How does an antibody grip a surface that mixes exposed hydrophobic side chains with acidic ones? Nonpolar groups favor burial, while carboxylates give up their water only at a cost. The target, a leucine-rich repeat protein from Brachyspira, poses this problem at a site made mostly of loops.

Target sequence: MKLPNNLETIPDSMLESCGSINTITIPASVKKIENSVFFYCKNFENIRFLNGNLQSMTVGKDIFAGCPLKNVYIPKNSSASDEEWRNTLGIKSTVKIIRE

Starting antibody Fv: VH: EVQLVESGGGLVQPGRSLKLSCLASGSTSGINTMKWIRQAPGKGLEWVASISVSSGSTYYADTVKGRFTISRDNARNTLYLQMTSLRSEDTALYYCAALYLSSEGTISEFWGPGTVVTVSS VL: EIVLTQSPTTMAASPGEKVTLNCLASSSVFSVTWYQQKSGASPKLWIYGTSNLASGVPNRFSGSGSGTSYSLAISSMEAEDVATYYCLHKSVYGLYTFGAGTKLELK

Folding the sequences together gives this model.
């Protein structure tokens, strides 16, 4: 199942919708990710961002709390550094940031 | 532990207004989302409206959009449902519910006993 | 817009029997939530994220499913399991949809 490609906000209502999600793609239209949206999504290993403009997004706190996150995919041409992405997303050093 | 108590229900004529309240008490800091869910006599559950505590975003069922307004007073830990243009099909027991995120990574949900709204001539 | 169809509408089971309640979504969803409501009581969150038991839910309960087909199972029916069970879907736009419920009775 995919997020709608015109979605502007990923609401914290996603907390009840995790299910067995392993990988999710964040559409380029998303400008806001609310707090704790992937709270303890126990199978959630991979996230892909289609919007490389990090400054255009507001990212909430603890969005990956309790997730077994391994990989974050970002656009190759994102002007933001890997460290800027890491700090904004609140992810551990063990999580790989992959430009594609 | 969170306790929820609804109030403000009653018997009203069609077209009139009511404001429901839900007081949350106890360890309320983990509350993430608050909701109104209703149940007509002998019928199933129907979601009415919800509000995110952190973002303030509000959501409404199509059946109440434009007539009902959900709001929250953070200082008083009180959820409200302002209902206007009431119809006979709005007759139901109205529950308040709170989705709770524990520091241990579990999700729970607390419900009040509900308040009865009867819309009748 | 997602419609959840629960089947059967009513089911009876003897103590010790295995019970399976079904929830069919009109199109693919990420997960389904289940509620238990006993007669005269407020609903209780029972299973969230398809398969996670809420606090206090006996281990004889399980949830499963993917895509459009979801179920709640009881490995061995007990008298205290008599209730109406509702499935629920929450969309990414923050909208909730309940199924109509399955009433589980003791045979």
């Amino acid at each position: 199942m995919k997020l709608p490609n015109n979605l502007e906000t990923i609401p914290d209502s996603m907390l009840e919708s995790c299910g067995s999600i392993n990988t999710i793609t964040i559409p380029a239209s998303v400008k806001k990710i609310e707090n704790s949206v992937f709270f303890y999504c126990k199978n959630f290993e991979n996230i892909r961002f289609l919007n490389g403009n990090l400054q255009s997004m507001t990212v909430g706190k603890d969005i990956f709390a309790g997730c077994p996150l391994k990989n974050v995919y970002i656009p190759k041409n994102s002007s933001a550094s890997d460290e800027e992405w890491r700090n904004t997303l609140g992810i551990k050093s063990t999580v790989k940031i992959i430009r594609e | 532990e969170v306790q929820l108590v609804e109030s403000g229900g009653g018997l009203v004529q069609p077209g009139r207004s009511l404001k429901l309240s839900c007081l949350a008490s106890g360890s309320t800091s983990g509350i993430n989302t608050m909701k109104w869910i209703r149940q007509a006599p002998g019928k199933g559950l129907e979601w009415v409206a919800s509000i995110s505590v952190s973002s303030g975003s509000t959501y409404y069922a199509d059946t109440v959009k434009g007539r009902f307004t959900i709001s929250r007073d953070n200082a008083r830990n009180t959820l409200y449902l302002q209902m206007t243009s009431l119809r006979s099909e709005d007759t139901a027991l109205y529950y308040c519910a709170a989705l709770y995120l524990s520091s241990e990574g579990t999700i729970s949900e607390f419900w009040g006993p509900g308040t009865v709204v009867t819309v009748s001539s | 817009e997602i419609v959840l169809t629960q089947s059967p509408t009513t089911m009876a089971a003897s103590p010790g029997e295995k019970v399976t309640l079904n929830c069919l979504a009109s199109s693919s969803v990420f997960s389904v939530t289940w509620y238990q409501q006993k007669s005269g009581a407020s609903p209780k969150l029972w299973i969230y994220g398809t398969s996670n038991l809420a606090s206090g839910v006996p281990n004889r309960f399980s949830g499963s499913g993917s895509g459009t087909s979801y179920s709640l199972a009881i490995s061995s029916m007990e008298a205290e399991d008599v209730a109406t069970y509702y499935c629920l879907h929450k969309s990414v736009y923050g909208l909730y949809t309940f199924g109509a419920g399955t009433k589980l009775e003791l045979k």

All structures and effects on binding described here are predicted by computation, and none has been measured in a laboratory.

Antibody residues carry H: for the heavy chain or L: for the light chain, and target residues have no prefix. Numbering is sequential along each chain. Each round edits the parent, the best design so far, and edits carry forward only where stated.

## Round 1: CDR-H3

H:Glu104 only grazes Tyr40. What happens when H:E104D shortens it?

Prediction: The edit is expected to enhance affinity and is carried forward. H:Asp104 also just grazes Tyr40, but contacts shift elsewhere. H:Asn32 gains a hydrogen bond to Ser13, the H:Ser103 backbone bonds to Tyr40, and H:Ile107 meets Glu16. Meanwhile, H:Lys35 and H:Leu99 lose their interactions with Glu16, and H:Leu101 leaves Leu15. The benefit may be indirect, through a resettling of the loop.

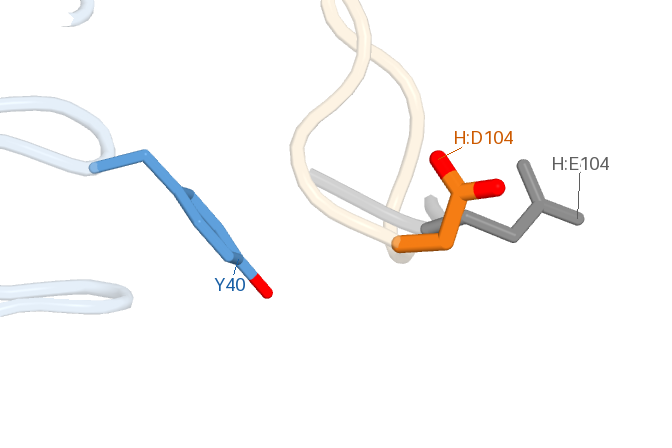
H:E104D is shown with the old side chain in gray, the new one in orange and target Tyr40 in blue. In every panel, a dashed line is a polar contact in that particular model; the text counts only contacts that most of the models share.

## Round 2: CDR-H3

H:Ile107 rests against Glu16 and Phe39. Does moving its branch point with H:I107L matter?

Prediction: Expected affinity is about the same. Leucine touches the same residues, suggesting that either shape covers this patch adequately.

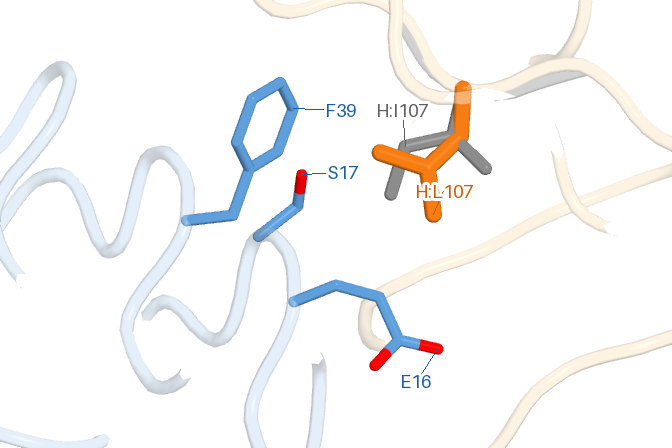
H:I107L is shown with target Glu16, Ser17 and Phe39.

## Round 3: CDR-H3, L2 and L3

H:Asp104 grazes Tyr40, L:Gly49 skims Glu16 and Ser17, and L:Tyr93 lies against Pro4 and Leu7 while hydrogen-bonding to Asn6. What follows from H:D104V, L:G49H and L:Y93I together?

Prediction: This is a poorer predicted binder. H:Val104 stays peripheral, while L:His49 bonds to the Leu15 backbone and contacts Glu16, Cys18 and Gly19. L:Ile93 only brushes Leu7 and Pro11, and the contact shifts of round 1 reverse. Lost aromatic packing or crowding at L:49 could be responsible, but the edits cannot be separated.

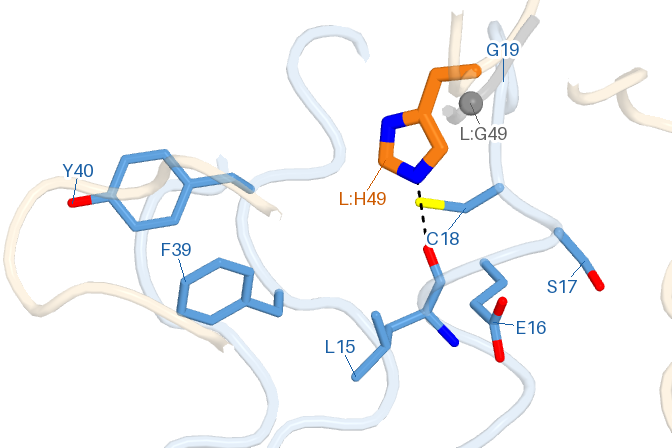
L:G49H is shown with target Leu15 through Gly19, Phe39 and Tyr40.

## Round 4: CDR-H3

H:Ser103 hydrogen-bonds to Tyr40 through its backbone. What does H:S103N do?

Prediction: It leaves modelled affinity essentially unchanged. Asparagine keeps the bond, probably because a main-chain interaction asks little of the side chain.

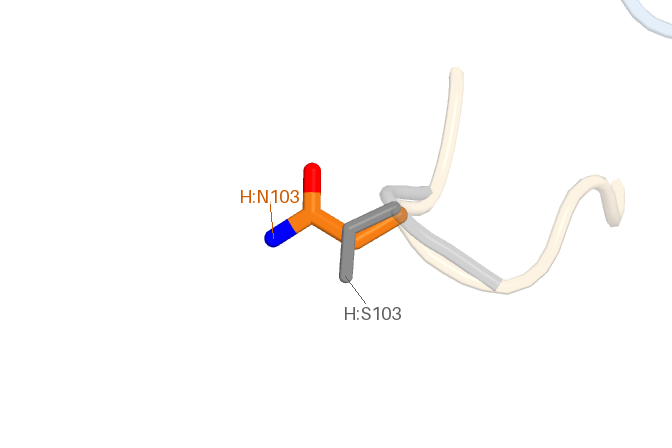
H:S103N is shown with no target residue near enough to draw.

## Round 5: CDR-H1

H:Asn32 hydrogen-bonds to Asp12 and Ser13. How does an aromatic replacement, H:N32Y, fare?

Prediction: It is expected to reduce affinity. Tyrosine bonds to the backbones of Asp12 and Asn35 and leans on Asp12 and Leu15, but the Ser13 bond disappears. H:Ile107 also leaves Glu16 and Phe39, although the contacts lost in round 1 return. The ring may gain its own contacts at the expense of the surrounding fit.

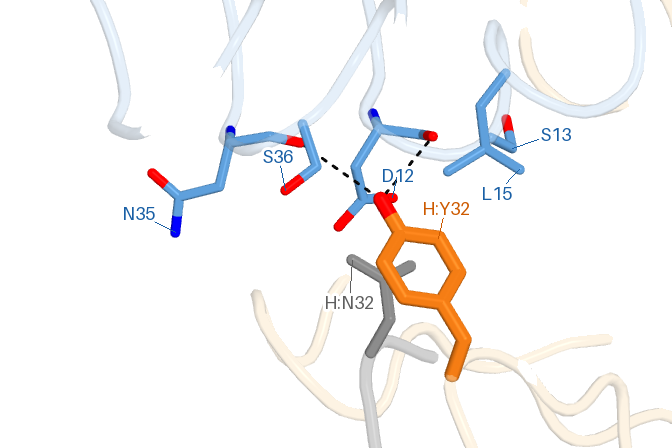
H:N32Y is shown with target Asp12, Ser13, Leu15, Asn35 and Ser36.

## Round 6: CDR-H1

What if H:N32V replaces the same asparagine, the partner of Asp12 and Ser13, with a small nonpolar residue?

Prediction: The result is a far poorer predicted binder. Valine touches Leu15 but cannot supply the hydrogen bonds. H:Ser54 loses its bond to Asn35, H:Ile107 again disengages, and H:Glu109 approaches the like-charged Glu16. Together with round 5, this suggests that the position prefers a polar side chain without a bulky ring.

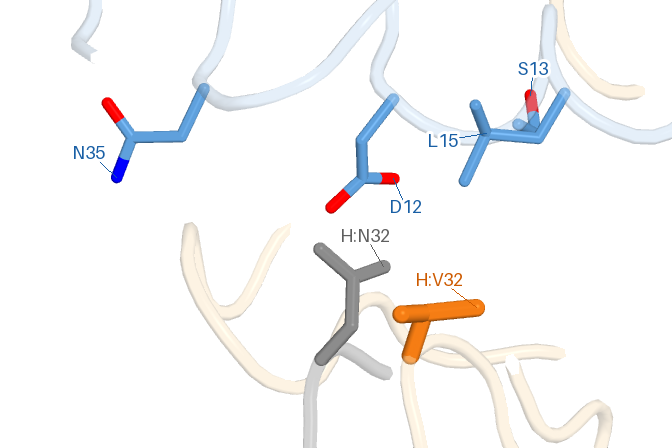
H:N32V is shown with target Asp12, Ser13, Leu15 and Asn35.

## Round 7: CDR-H3

H:Thr106 makes only glancing contact with Phe39. What comes of removing its methyl group with H:T106S?

Prediction: Little change in affinity is expected. Serine is just as marginal a contact, so the methyl probably contributes little.

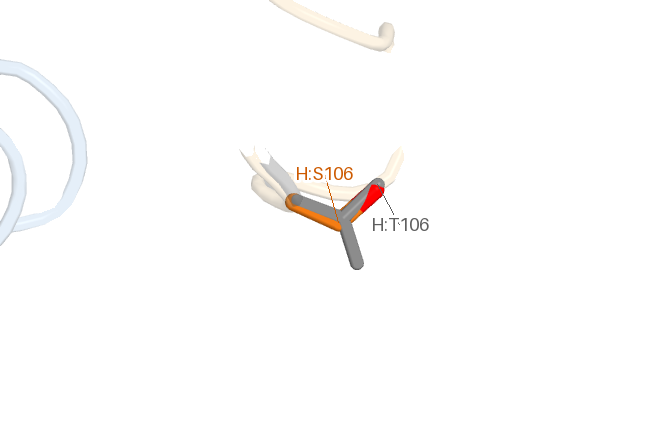
H:T106S is shown with no target residue in drawing range.

## Round 8: CDR-H1 and H3

H:Asn32 bonds to Asp12 and Ser13, H:Leu99 skims Ser13 and Glu16, and H:Thr106 grazes Phe39. How do H:N32E, H:L99R and H:T106I act together?

Prediction: They give a better predicted binder, and all three carry forward. H:Arg99 lies against Glu16 and forms a salt bridge with it. H:Glu32 keeps the Ser13 bond and contacts Asp12 despite their like charges, while H:Ile106 has no stable contact. The salt bridge is a plausible source of the gain, though this round does not isolate it.

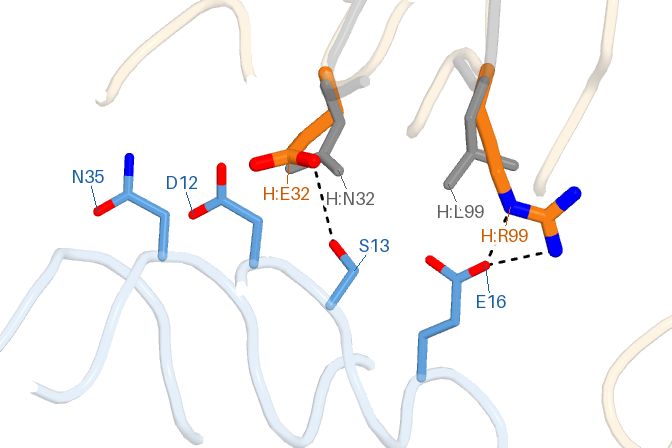
H:N32E and H:L99R are shown with target Asp12, Ser13, Glu16 and Asn35.

## Round 9: CDR-H1

H:Thr33 has no lasting contact with the target. What does the larger side chain of H:T33Y do?

Prediction: This edit is expected to enhance affinity and joins the parent. Tyrosine settles against Ser13, while H:Glu32 loses its bond to that residue. The ring probably fills space that threonine cannot reach, outweighing the lost bond.

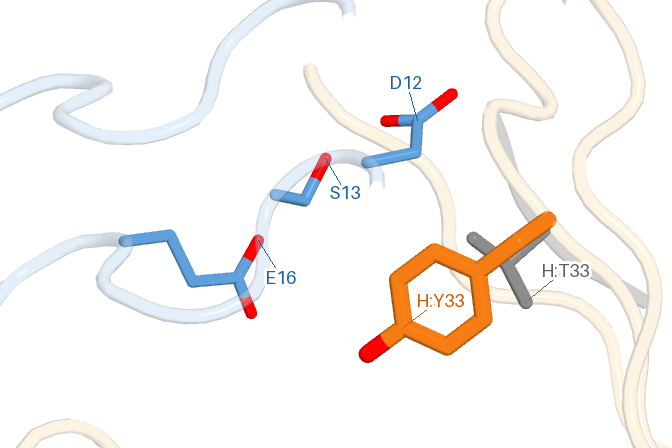
H:T33Y is shown with target Asp12, Ser13 and Glu16.

## Round 10: CDR-L1 and L3

L:Phe30 nestles among Met1, Leu3, Leu15, Ile21 and Ile24, with a backbone bond to Ser20. L:Val29 grazes Met1, and L:Gly94 skims Pro11 and Met14. What is the effect of L:V29L, L:F30Y and L:G94S?

Prediction: The combination is expected to reduce affinity sharply. L:Tyr30 keeps Met1, Leu15 and Ser20 and bonds to the Lys2 backbone, but loses Leu3, Ile21 and Ile24. L:Leu29 makes no stable contact, and L:Ser94 meets Pro11. The tyrosine hydroxyl may suit the hydrophobic cluster poorly, although the other edits could contribute.

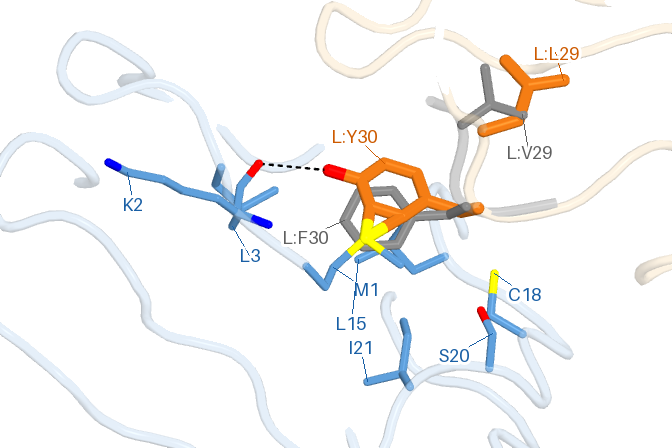
L:F30Y and L:V29L are shown with target residues including Met1, Lys2, Leu3, Leu15 and Ile21.

## Round 11: CDR-L2

L:Gly49 now just brushes Ser17. What happens when L:G49D adds a carboxylate?

Prediction: The design becomes a much poorer predicted binder. The aspartate cannot be placed reliably, so contacts offer no explanation. Limited room is one possibility, consistent with the histidine variant in round 3.

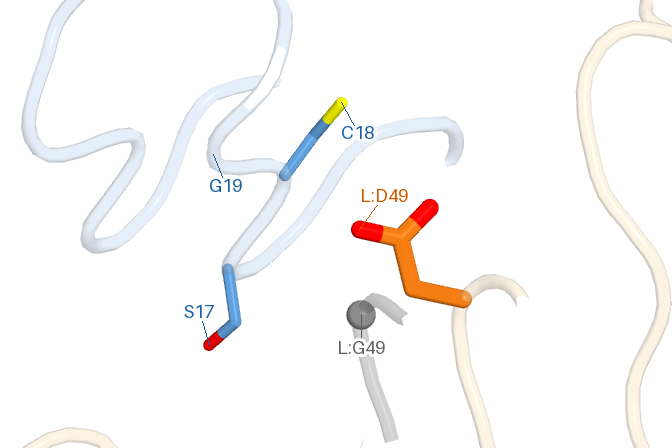
L:G49D is shown with target Ser17, Cys18 and Gly19.

## Round 12: CDR-H2

H:Ser55 hydrogen-bonds to Glu34. How does the site respond to H:S55V?

Prediction: Computed affinity holds roughly level. Valine sits against Glu34 and Asn35, and H:Tyr33 gains a bond to Glu16. These contacts may offset the lost serine bond.

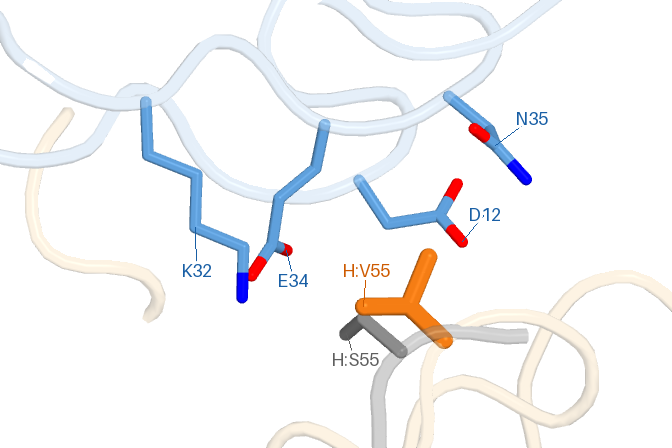
H:S55V is shown with target Asp12, Lys32, Glu34 and Asn35.

## Round 13: CDR-H2, H3 and L1

H:Ser54 bonds to Asp12 and Asn35, while H:Ser102 grazes Phe39 and L:Val29 grazes Met1. What do H:S54L, H:S102M and L:V29G bring?

Prediction: Together they are expected to reduce affinity greatly. H:Leu54 loses the hydrogen bonds and only brushes Asn35, and the other edited residues remain marginal. New bonds from H:Tyr33 to Glu16 and H:Tyr59 to Glu34 apparently do not compensate. The missing H:Ser54 hydroxyl is a likely contributor, but glycine might also loosen CDR-L1.

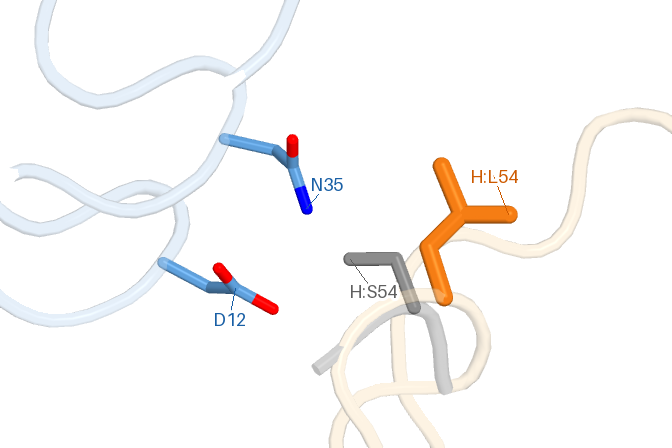
H:S54L is shown with target Asp12 and Asn35.

## Round 14: CDR-H3

H:Arg99 forms a salt bridge with Glu16. What does H:R99I do?

Prediction: A far poorer predicted binder results. Isoleucine's position is uncertain, but it cannot pair with a carboxylate. This single edit supports the inference that arginine contributed to the gain in round 8.

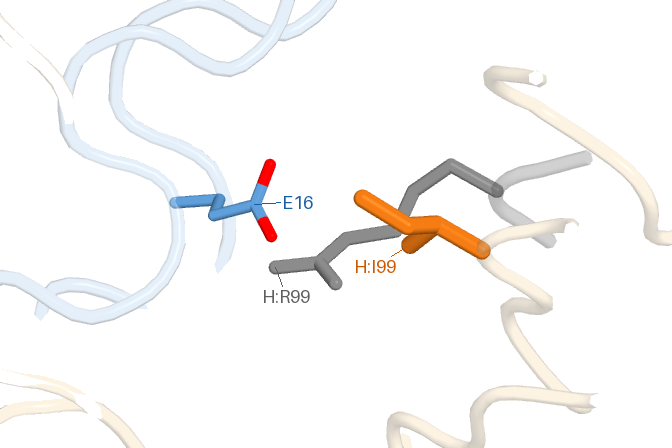
H:R99I is shown with target Glu16.

## Round 15: CDR-L3

L:Tyr93 covers Pro4 and Leu7 and bonds to Asn6. What follows when L:Y93F removes its hydroxyl?

Prediction: No appreciable shift in affinity is expected. Phenylalanine keeps the packing without the Asn6 bond, suggesting that the ring does most of the work.

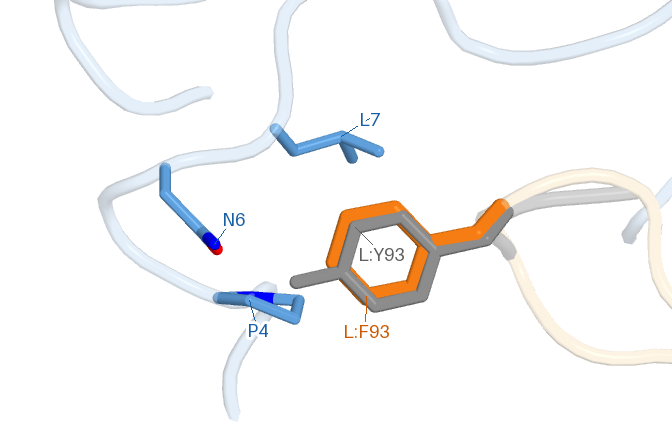
L:Y93F is shown with target Pro4, Asn6 and Leu7.

## Round 16: CDR-H2

H:Tyr59 lies against Pro11. How does H:Y59P compare?

Prediction: Proline is expected to reduce affinity. It makes no consistent contact, although H:Glu32 gains a bond to Ser36 and H:Ser55 presses against Glu34. Losing the ring's packing probably matters, and proline may also strain the backbone.

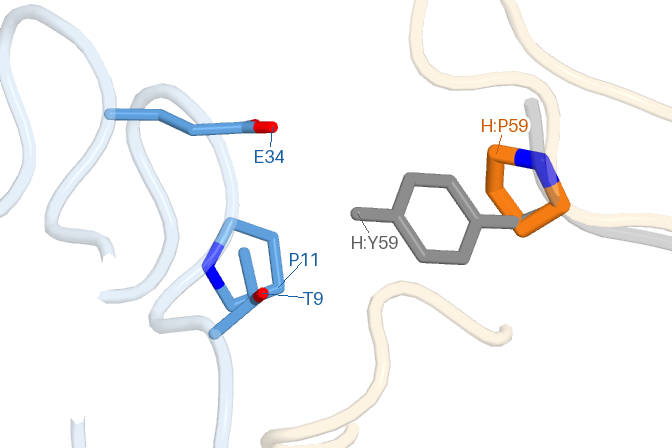
H:Y59P is shown with target Thr9, Pro11 and Glu34.

## Round 17: CDR-H3 and L3

L:Val92 contacts Leu3, Pro4, Leu7 and Leu15. H:Asp104 grazes Tyr40, and L:Gly94 skims Pro11 and Met14. What results from H:D104Y, L:V92A and L:G94D?

Prediction: This is a much poorer predicted binder. L:Ala92 reaches only Leu7 and Met14, L:Asp94 has no stable contact, and H:Tyr104 stays peripheral. H:Ser54 also loses its bond to Asp12. Thinner hydrophobic packing at L:92 is a reasonable explanation, though it is not tested alone.

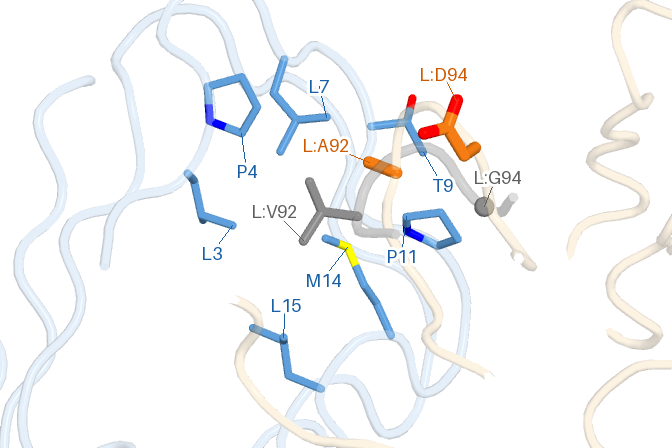
L:V92A and L:G94D are shown with target residues including Leu3, Pro4, Leu7, Pro11, Met14 and Leu15.

## Round 18: CDR-H3 and L3

H:Leu101 rests on Phe39, while H:Asp104 brushes Tyr40 and L:Gly94 brushes Pro11 and Met14. What happens when H:L101W, H:D104R and L:G94W enlarge all three?

Prediction: The edits are expected to reduce affinity substantially. H:Trp101 contacts Ser13, Glu16, Ser36 and Phe39 and bonds to Glu16. L:Trp94 meets Pro11 and Asp12, while H:Arg104 still only grazes Tyr40. However, H:Glu32 and H:Ser52 lose their packing against Asp12, and H:Tyr33 leaves Ser13. The added bulk may displace these neighbors, but no single edit can be blamed.

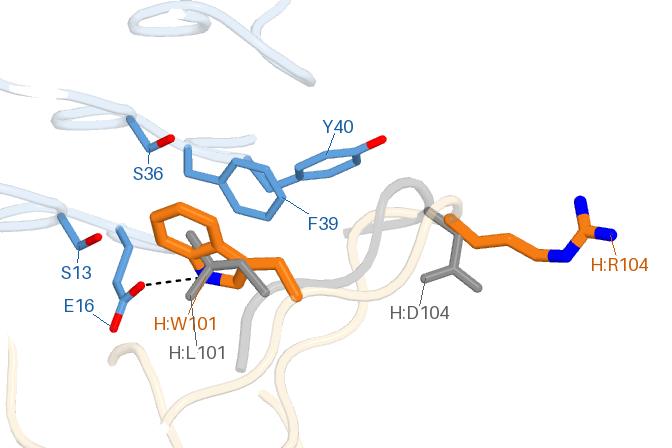
H:L101W and H:D104R are shown with target Ser13, Glu16, Ser36, Phe39 and Tyr40.

## The resulting design

The best design is the parent established in round 9. It carries H:N32E, H:T33Y, H:L99R, H:E104D and H:T106I and is a far better predicted binder than the start, with a confidently modelled interface.

Final sequence: VH: EVQLVESGGGLVQPGRSLKLSCLASGSTSGIEYMKWIRQAPGKGLEWVASISVSSGSTYYADTVKGRFTISRDNARNTLYLQMTSLRSEDTALYYCAARYLSSDGIISEFWGPGTVVTVSS VL: EIVLTQSPTTMAASPGEKVTLNCLASSSVFSVTWYQQKSGASPKLWIYGTSNLASGVPNRFSGSGSGTSYSLAISSMEAEDVATYYCLHKSVYGLYTFGAGTKLELK

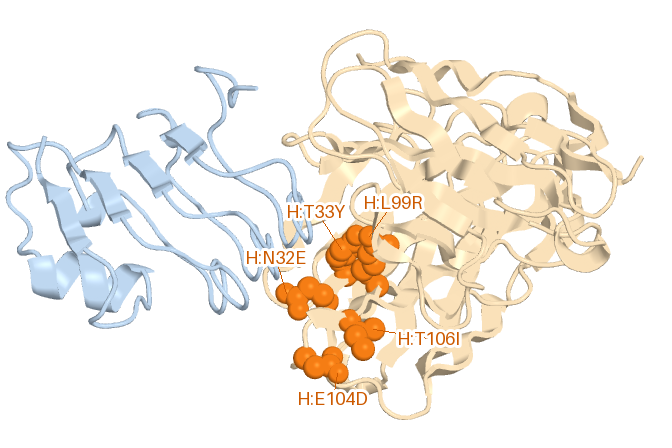
The whole final complex is shown with the target in pale blue, the antibody in pale orange and side chains that differ from the start as orange spheres.

## What does this target want from a binder?

On the acidic part of the site, the predictions favor arginine at H:99 to pair with Glu16 and tyrosine at H:33 to cover Ser13. Serines at H:52, H:54, H:55 and H:57 hydrogen-bond to the patch formed by Asp12, Glu34 and Asn35, though H:55 also accepts valine. At H:32, asparagine is favored over tyrosine or valine, and glutamate is accommodated in the combination tried.

For the hydrophobic surfaces, the predictions favor keeping phenylalanine at L:30 and valine at L:92, although the evidence for both comes from combined edits. They also favor aromatic rings at L:93, over Pro4 and Leu7, and at H:59, over Pro11. Phe39 is served by leucine at H:101 and either isoleucine or leucine at H:107. At the edge, aspartate is preferred to glutamate at H:104, while H:103 and H:106 tolerate modest changes.

The predictions argue against removing the positive charge at H:99, placing aspartate at L:49 or putting proline at H:59. They also suggest caution in replacing L:Gly94, since every combination that does so is a far poorer predicted binder. Extra bulk appears to help where it fills empty space and leaves the neighboring packing intact.